Interviewer: The target is DNA-binding protein HB1 from Micrococcales, possibly just one domain of it: MNRTELVQAVAGKADLSNSVADAALKAFQEVLVEQLGAGEAVTIPGLFAIARAERSARTGVNPQTGEKLEIPAGFRVKLTAGSALKRAVSN

The starting minibinder is: SNSLKLNVPPSIMFQLFELLKSAIEKINDATTASEMYRIKDEAEKEAEKIIKDYSKQDRAVIIAGFDVILNATIEFVLADLAKNQ

Predicted starting complex, target first:
Amino acid sequence: MNRTELVQAVAGKADLSNSVADAALKAFQEVLVEQLGAGEAVTIPGLFAIARAERSARTGVNPQTGEKLEIPAGFRVKLTAGSALKRAVSN
Amino acid sequence: SNSLKLNVPPSIMFQLFELLKSAIEKINDATTASEMYRIKDEAEKEAEKIIKDYSKQDRAVIIAGFDVILNATIEFVLADLAKNQ
């Protein structure tokens, strides 16, 4: 499913125009990036939370050149399952 | 428990969660945008296989979730890498 088809299907399910659905999806992405950059978690109750966590320095490799890259300490994205999702597979 | 948001069983939702989590972890370890977008595309293709028998509308909502979350992840990780380069 390409982006255009995705927007059309979401618009249909949400009873929105294609342009409003596309804008909402873009805005959601922007909010996620902003919250991660601010160190804030975003929680979808019952499903999961997404947050940043610390990342240690490491050596990476450019896959196109084979050159080693020194990647300094920084942040990574962490996804954590919510309690309702965990209960659904444990019970 | 009465979950009424999607017509997808909880076991399938957990499979999708694990797939999404795995893709995020691979993106965290990647060093180029090309590699990160390849990981995203592969994860979305795998998600489509898991949900192939669901309605087009239910599949679209699930893939929209993957798309938004993985694009945000890539954007964040690329910005973090560039900040320290």
């Amino acid at each position: 499913m390409n982006r255009t088809e995705l927007v059309q299907a979401v618009a249909g399910k949400a009873d929105l125009s294609n342009s409003v659905a596309d804008a909402a999806l873009k805005a959601f992405q922007e909010v996620l990036v902003e919250q991660l950059g601010a160190g804030e978690a975003v929680t979808i109750p019952g499903l999961f939370a997404i947050a940043r966590a610390e990342r240690s320095a490491r050596t990476g490799v450019n896959p196109q050149t084979g050159e080693k890259l020194e990647i300094p300490a920084g942040f990574r994205v962490k996804l954590t399952a919510g309690s309702a999702l965990k209960r659904a597979v444990s019970n | 428990s009465n979950s009424l948001k999607l017509n997808v069983p909880p076991s399938i939702m957990f499979q999708l969660f694990e797939l999404l989590k795995s893709a995020i972890e691979k993106i965290n370890d990647a060093t180029t945008a090309s590699e990160m977008y390849r990981i995203k595309d592969e994860a979305e293709k795998e998600a489509e296989k898991i949900i192939k028998d669901y309605s087009k509308q239910d599949r679209a909502v699930i893939i929209a979730g993957f798309d938004v979350i993985l694009n945000a992840t890539i954007e964040f990780v690329l910005a973090d890498l560039a900040k320290n380069q």

Designer: Whatever we say about binding comes from predicted structures and computed outcomes, not laboratory measurements.

Interviewer: The first candidate combines the binder mutations A30P, T31N, A60L and F76G. What do the original residues touch?

Designer: In a binder loop, A30 grazes the target's R58, while T31 hydrogen-bonds to its V61 backbone and contacts L69 and I71. In helix 3, A60 meets the target's M1 and A9, and F76 lies against its L36, G37, R52 and F75 through V77. The combination is computed to be strongly unfavorable, with no reliable bound arrangement. Removing the F76 ring is a plausible cause, though no mutation is tested alone.

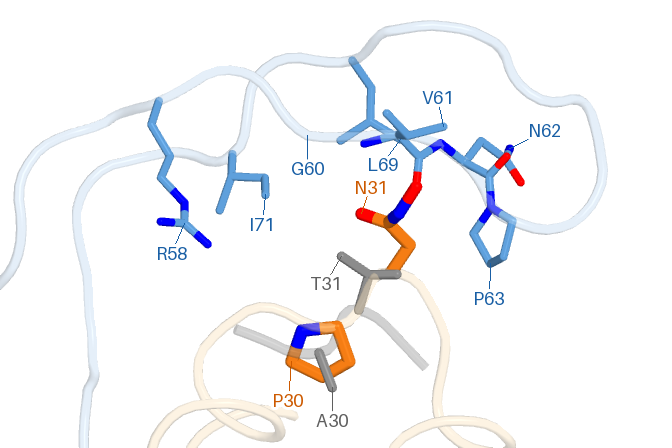
T31N and A30P near target R58, V61, L69 and I71, with old side chains gray, new ones orange and target residues blue. Dashes in these pictures mark polar contacts in a single prediction; some don't hold up in repeat predictions, and the text doesn't count them.

Interviewer: What about S11A, A64G, D67N and A72W?

Designer: S11, in helix 1, skims the target's V89. In helix 3, A64 and D67 touch the target's L6, D67 forms a salt bridge with its R3, and A72 meets its L32. This candidate underperforms badly in silico, and its placement is uncertain. Tryptophan may not fit where alanine sits, and asparagine lacks the charge for the salt bridge.

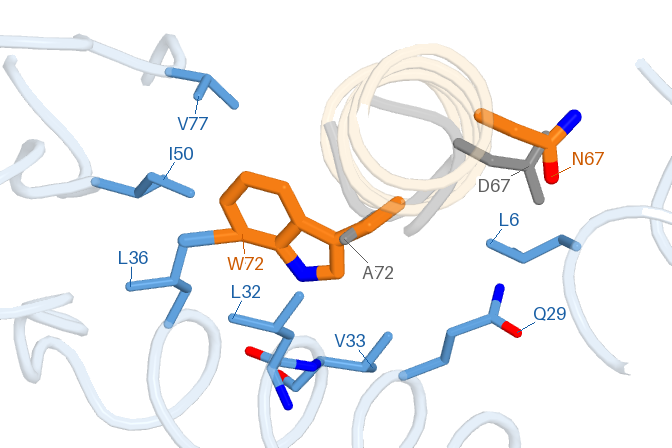
A72W and D67N with target L6, Q29, L32 and V33.

Interviewer: And I63M, V68L, A72T and Q85S?

Designer: Along helix 3, I63 touches the target's L6, V68 its L25, F28 and Q29, and A72 its L32. The terminal Q85 has no lasting partner. The set is computed to be unfavorable. M63 leaves L6, L68 trades L25 for L32, and T72 adds V33. Binder D58 also loses its salt bridge to target K13, so the altered shapes may shift the helix.

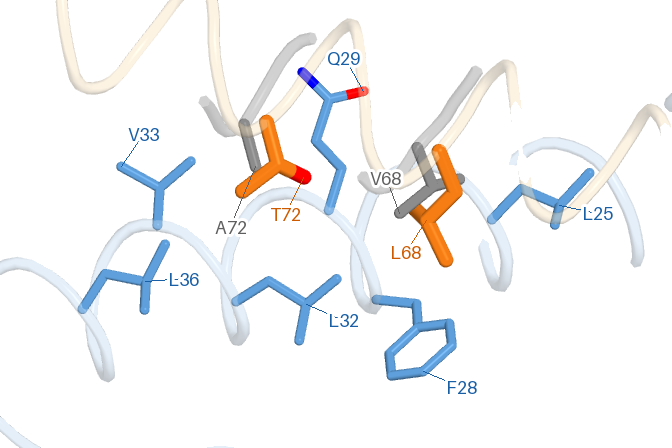
V68L and A72T with target L25, F28, Q29, L32 and V33.

Interviewer: How do F14W, N28A, I69A and Q85A fare?

Designer: In helix 1, F14 rests on the target's L85 and V89, and N28 touches its R76 and hydrogen-bonds with R58 and the V77 backbone. I69 meets the target's F48, and Q85 is free. The candidate underperforms in silico. W14 additionally reaches A81 and K86, but A28 loses both hydrogen bonds and A69 leaves F48. Those losses may outweigh the larger ring's gains.

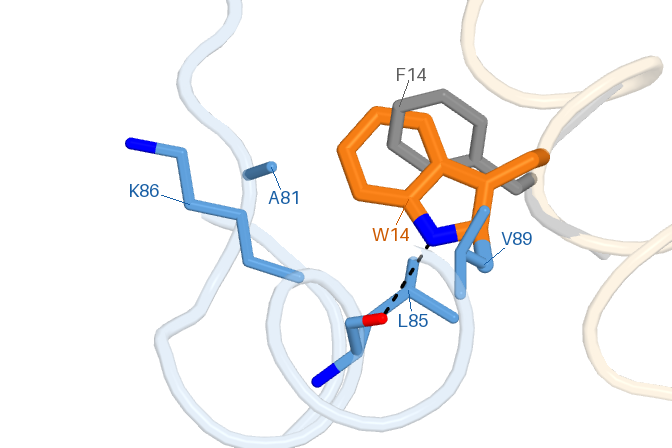
F14W with target A81, L85, K86 and V89.

Interviewer: What does E48M do alone?

Designer: E48, in helix 2, only brushes the target's M1. The mutation is computed to be neutral. Methionine settles against M1, but binder A60 loses target A9 and binder N84 loses a hydrogen bond, so gains and losses may cancel. We keep the starting design.

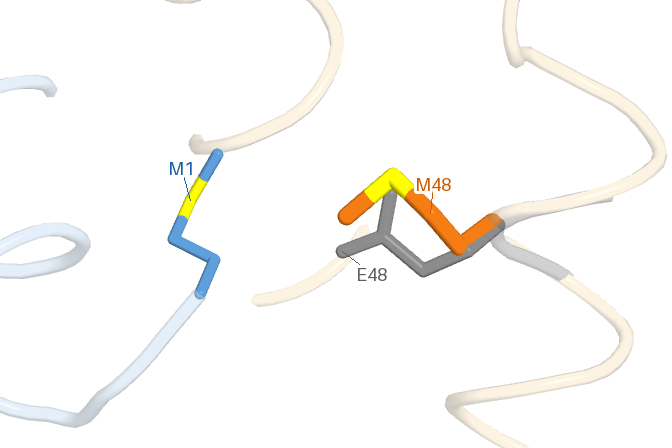
E48M beside target M1.

Interviewer: And T32I?

Designer: T32 sits in the loop after helix 1, touching the target's P63. This candidate outperforms the start in silico and becomes the best design so far. Isoleucine spans the target's N62, P63 and Q64, and neighboring binder T31 gains contact with G60 and V61. The larger nonpolar side chain probably covers this target surface more fully.

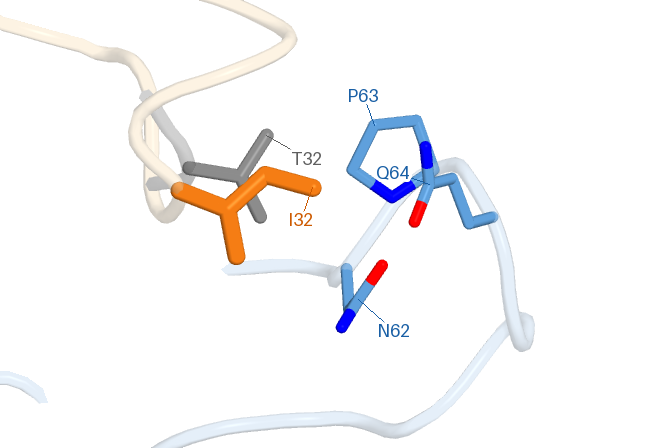
T32I with target N62, P63 and Q64.

Interviewer: With I32 in place, what happens with V68T?

Designer: V68 nestles against the target's L25, F28 and Q29. The computed effect is strongly unfavorable, and no dependable complex emerges. Threonine is nearly valine's shape but replaces a methyl with a hydroxyl. Burying that polar group against leucine and phenylalanine is probably costly.

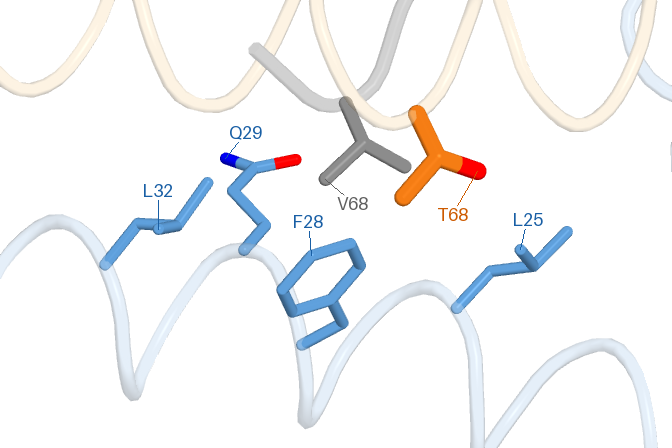
V68T laid onto the earlier design's pose, with target L25, F28, Q29 and L32.

Interviewer: What about the reverse swap elsewhere, T31V?

Designer: T31 contacts the target's G60 and V61 and hydrogen-bonds to the V61 backbone. In silico, the candidate is about level with the best design so far. Valine gives up that bond and touches G60, N62 and L69, so nonpolar contact may compensate. T31 stays.

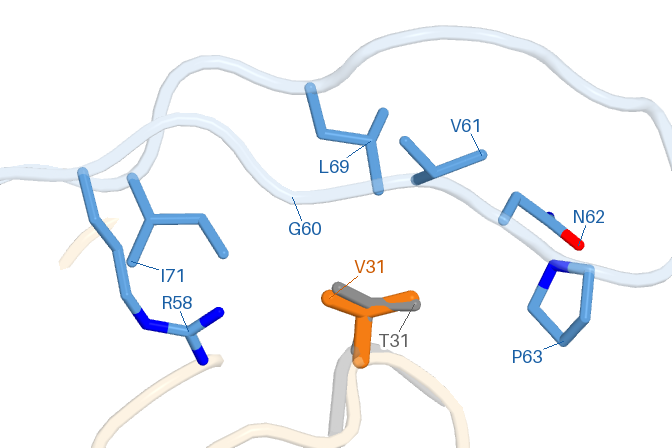
T31V with target G60, V61, N62 and L69.

Interviewer: And D80Y?

Designer: D80, late in helix 3, forms a salt bridge with the target's R55, touches G74 and F75, and hydrogen-bonds to the F75 backbone. The mutation is computed to be unfavorable. Tyrosine keeps only contact with F75, and its ring apparently cannot make up for the lost charge pairing and hydrogen bond.

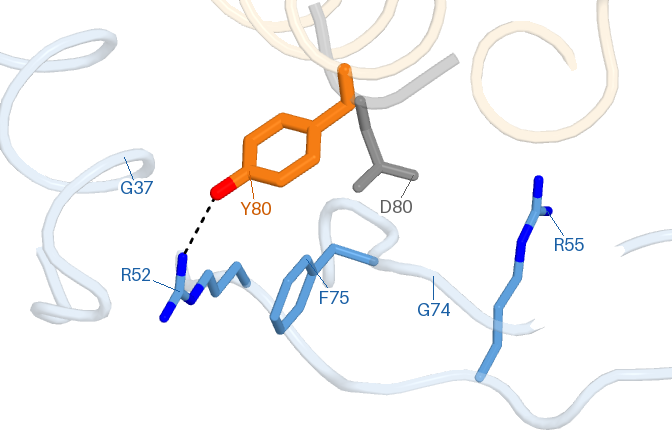
D80Y with target R55, G74 and F75.

Interviewer: Next are K5P, F17M, E42D and K56F.

Designer: F17, in helix 1, touches the target's F48, L79, T80, A81 and L85. K5 in the opening loop, E42 in helix 2 and K56 in helix 3 have no consistent partners. Together the mutations outperform the best design so far in silico, and all four are carried forward. P5 reaches the target's L47, and F56 its M1 and A9. M17 keeps only F48 and A81, D42 stays free, and binder F14 gains A81 and K86. New nonpolar contacts may explain the gain, but no single mutation can claim it.

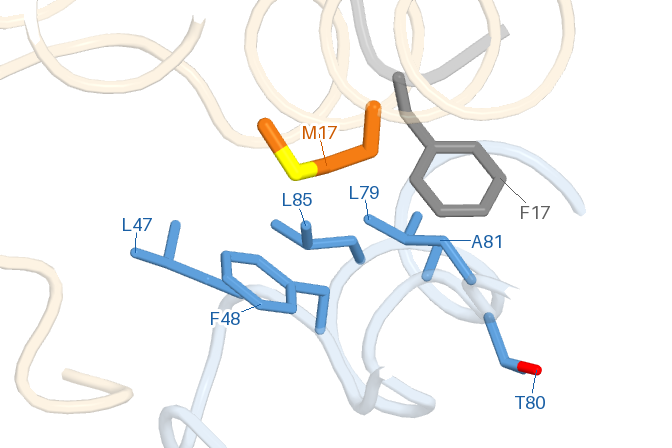
F17M with target F48, L79, T80, A81 and L85.

Interviewer: From there, what do N28D, E75N, F76D and D80N do?

Designer: N28 bonds to the target's V77 backbone, and E75 bonds to its Q29 and touches V33. F76 occupies the patch around target L36 and V77, while D80 pairs with target R55. The candidate underperforms severely in silico, without a credible bound position. Likely reasons include putting a charge on a largely nonpolar patch and removing the one facing R55.

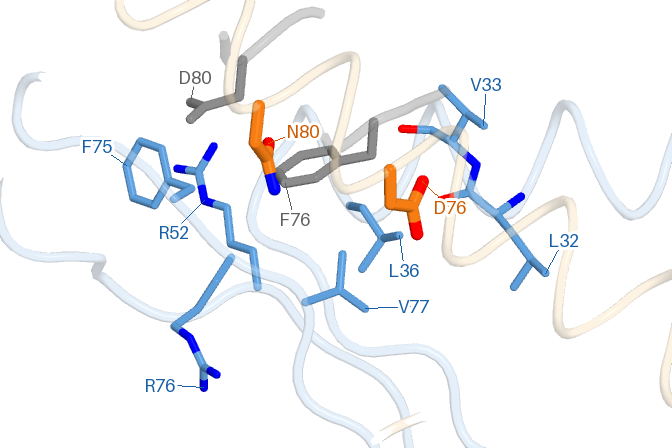
F76D and D80N laid onto the earlier design's pose, with target L36, R52, F75 and V77.

Interviewer: How about P10I, N28Y, E35H and E75D?

Designer: P10, in helix 1, touches the target's A88, and E35, in helix 2, its P63. N28 and E75 hydrogen-bond to the target's V77 and Q29, respectively. These mutations are computed to be highly unfavorable, leaving the complex unresolved. Tyrosine may crowd the target strand, and the shorter aspartate may miss Q29, but their effects cannot be separated.

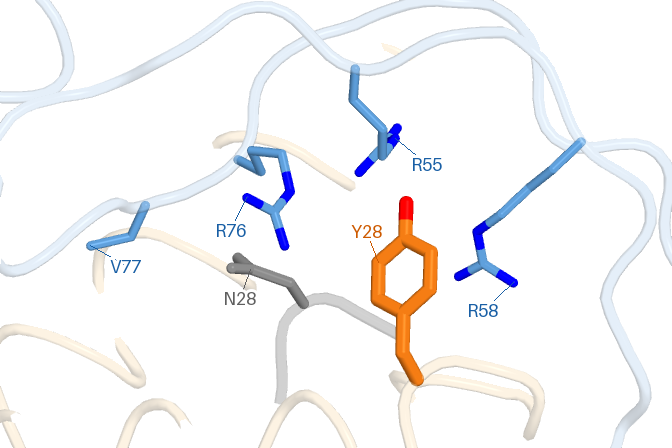
N28Y laid onto the earlier design's pose, with target R55, R58, R76 and V77.

Interviewer: And P5K, F14Q, N71F and T73D?

Designer: P5 touches the target's L47, and F14 covers its A81, L85, K86 and V89. In helix 3, N71 meets the target's Q29 and T73 its V77. In silico, this candidate underperforms by a wide margin. K5 makes a backbone-mediated hydrogen bond to target K13, and F71 and D73 keep their positions' partners, but Q14 holds nothing steadily. Losing the ring and placing a charge against valine could both hurt.

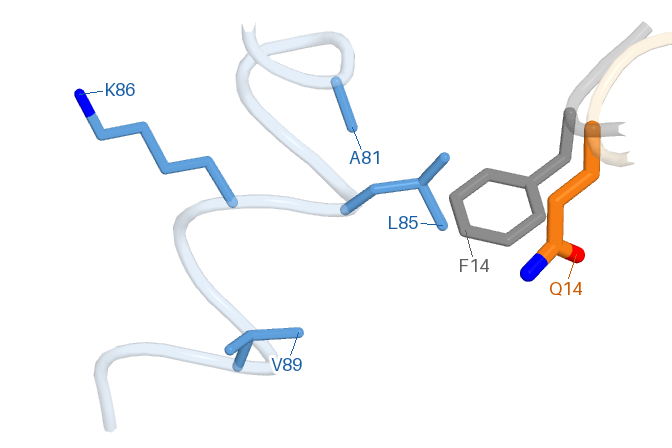
F14Q with target A81, L85, K86 and V89.

Interviewer: What does T31V do in this newer background?

Designer: Here T31 touches the target's G60, V61 and L69 and bonds to the V61 backbone. The computed outcome is essentially unchanged. Valine keeps all three neighbors without the bond, suggesting that the branched shape matters more than the hydroxyl. The mutation is not retained.

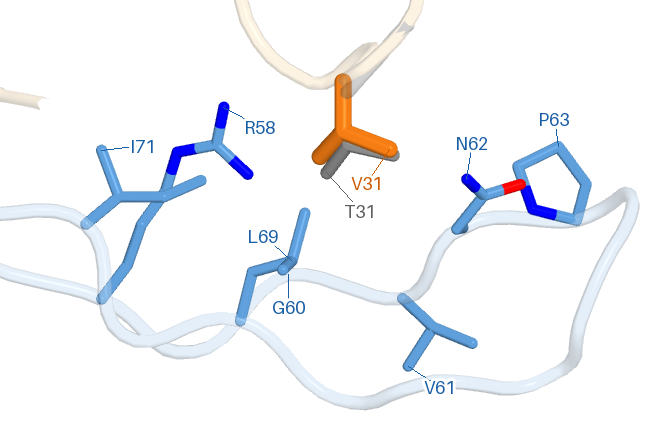
T31V with target G60, V61 and L69.

Interviewer: What about E18R, E35I, D67Q and L81T?

Designer: E18, in helix 1, grazes the target's A81, and E35 touches its P63. D67 pairs with the target's R3 and touches L6, while L81, in helix 3, meets its I71. The set is computed to be very unfavorable. None of the replacements keeps a stable contact, and binder F14 and M17 both lose target A81. The missing salt bridge may contribute, but the disruption is widespread.

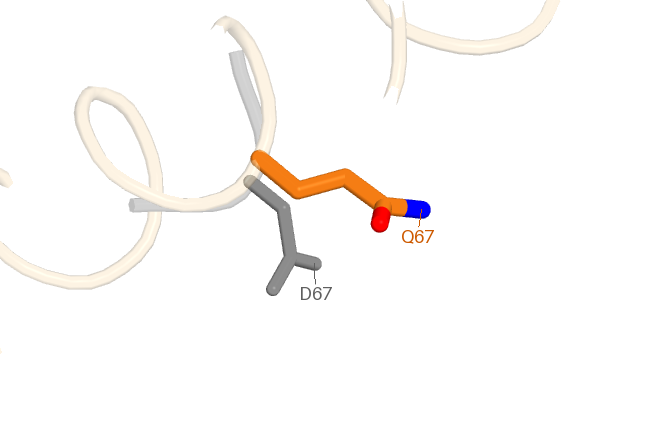
D67Q with the old binder laid onto the new pose, and no target residue near enough to draw.

Interviewer: And F14E, E18M, N71D and N84V?

Designer: F14 covers the patch around the target's L85 and V89, and E18 skims its A81. N71 touches the target's Q29, and N84, near the binder's end, its P72. The candidate heavily underperforms in silico. D71 and V84 retain those contacts, whereas E14 and M18 have no persistent ones. As with Q14, a polar side chain probably suits this nonpolar patch poorly, though neither is tested alone.

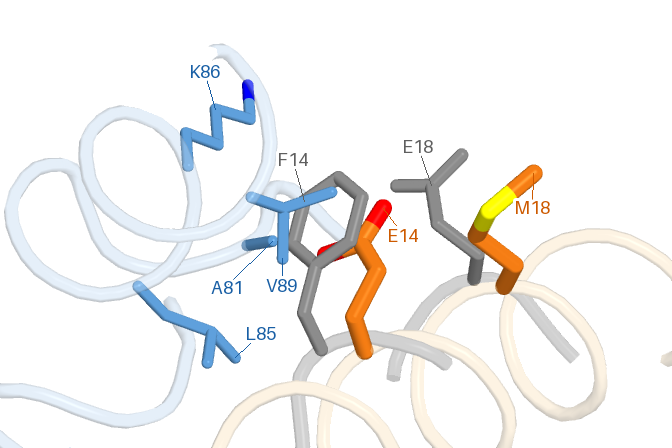
F14E and E18M with target A81, L85, K86 and V89.

Interviewer: What does R59V do?

Designer: R59, in helix 3, lightly touches the target's M1. The mutation is computed to make little difference and is not kept. Valine sits against M1, while binder D67 loses contact with target L6. As with E48M, extra contact at M1 seems insufficient by itself.

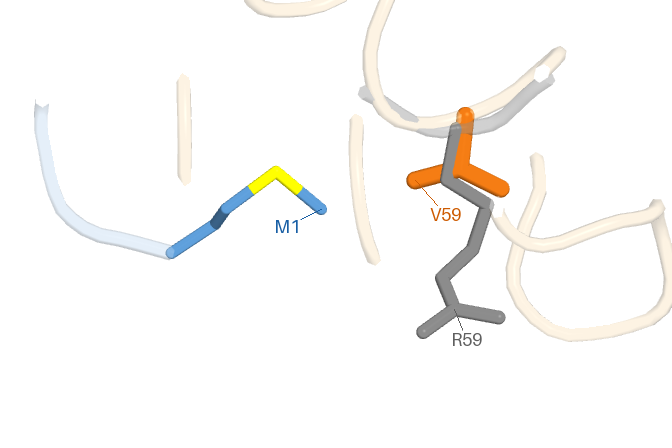
R59V beside target M1.

Interviewer: Which design is best overall?

Designer: The one carrying T32I, K5P, F17M, E42D and K56F. It far outperforms the start in silico, with a confidently predicted interface: SNSLPLNVPPSIMFQLMELLKSAIEKINDATIASEMYRIKDDAEKEAEKIIKDYSFQDRAVIIAGFDVILNATIEFVLADLAKNQ

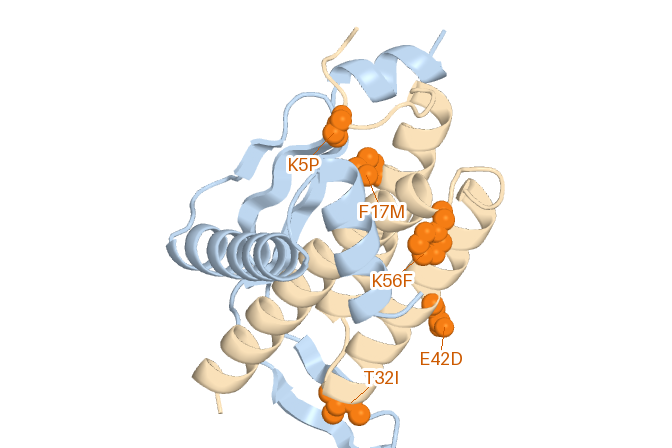
The whole final complex, with the target pale blue, the binder pale orange and side chains that differ from the start as orange spheres.

Interviewer: So what does this target want from a binder?

Designer: The predictions favor broad nonpolar coverage secured by a few polar contacts. Single mutations give the clearest evidence: nonpolar valine at binder position 68 against the target's L25 and F28, isoleucine at 32 against its P63 and Q64, and aspartate at 80 facing its R55. Position 31 accepts threonine or valine.

Grouped mutations suggest, less firmly, keeping aromatic rings at binder positions 14 and 76, a small residue at 72, and I69 against target F48. They also support binder D67 opposite target R3, with N28 and E75 supplying hydrogen bonds. P5 and F56 extend the nonpolar coverage, although their separate value is unknown.

The predictions argue against polar groups on the nonpolar patches, extra bulk at close-fitting positions, and giving up the charges that face the target's R3 and R55.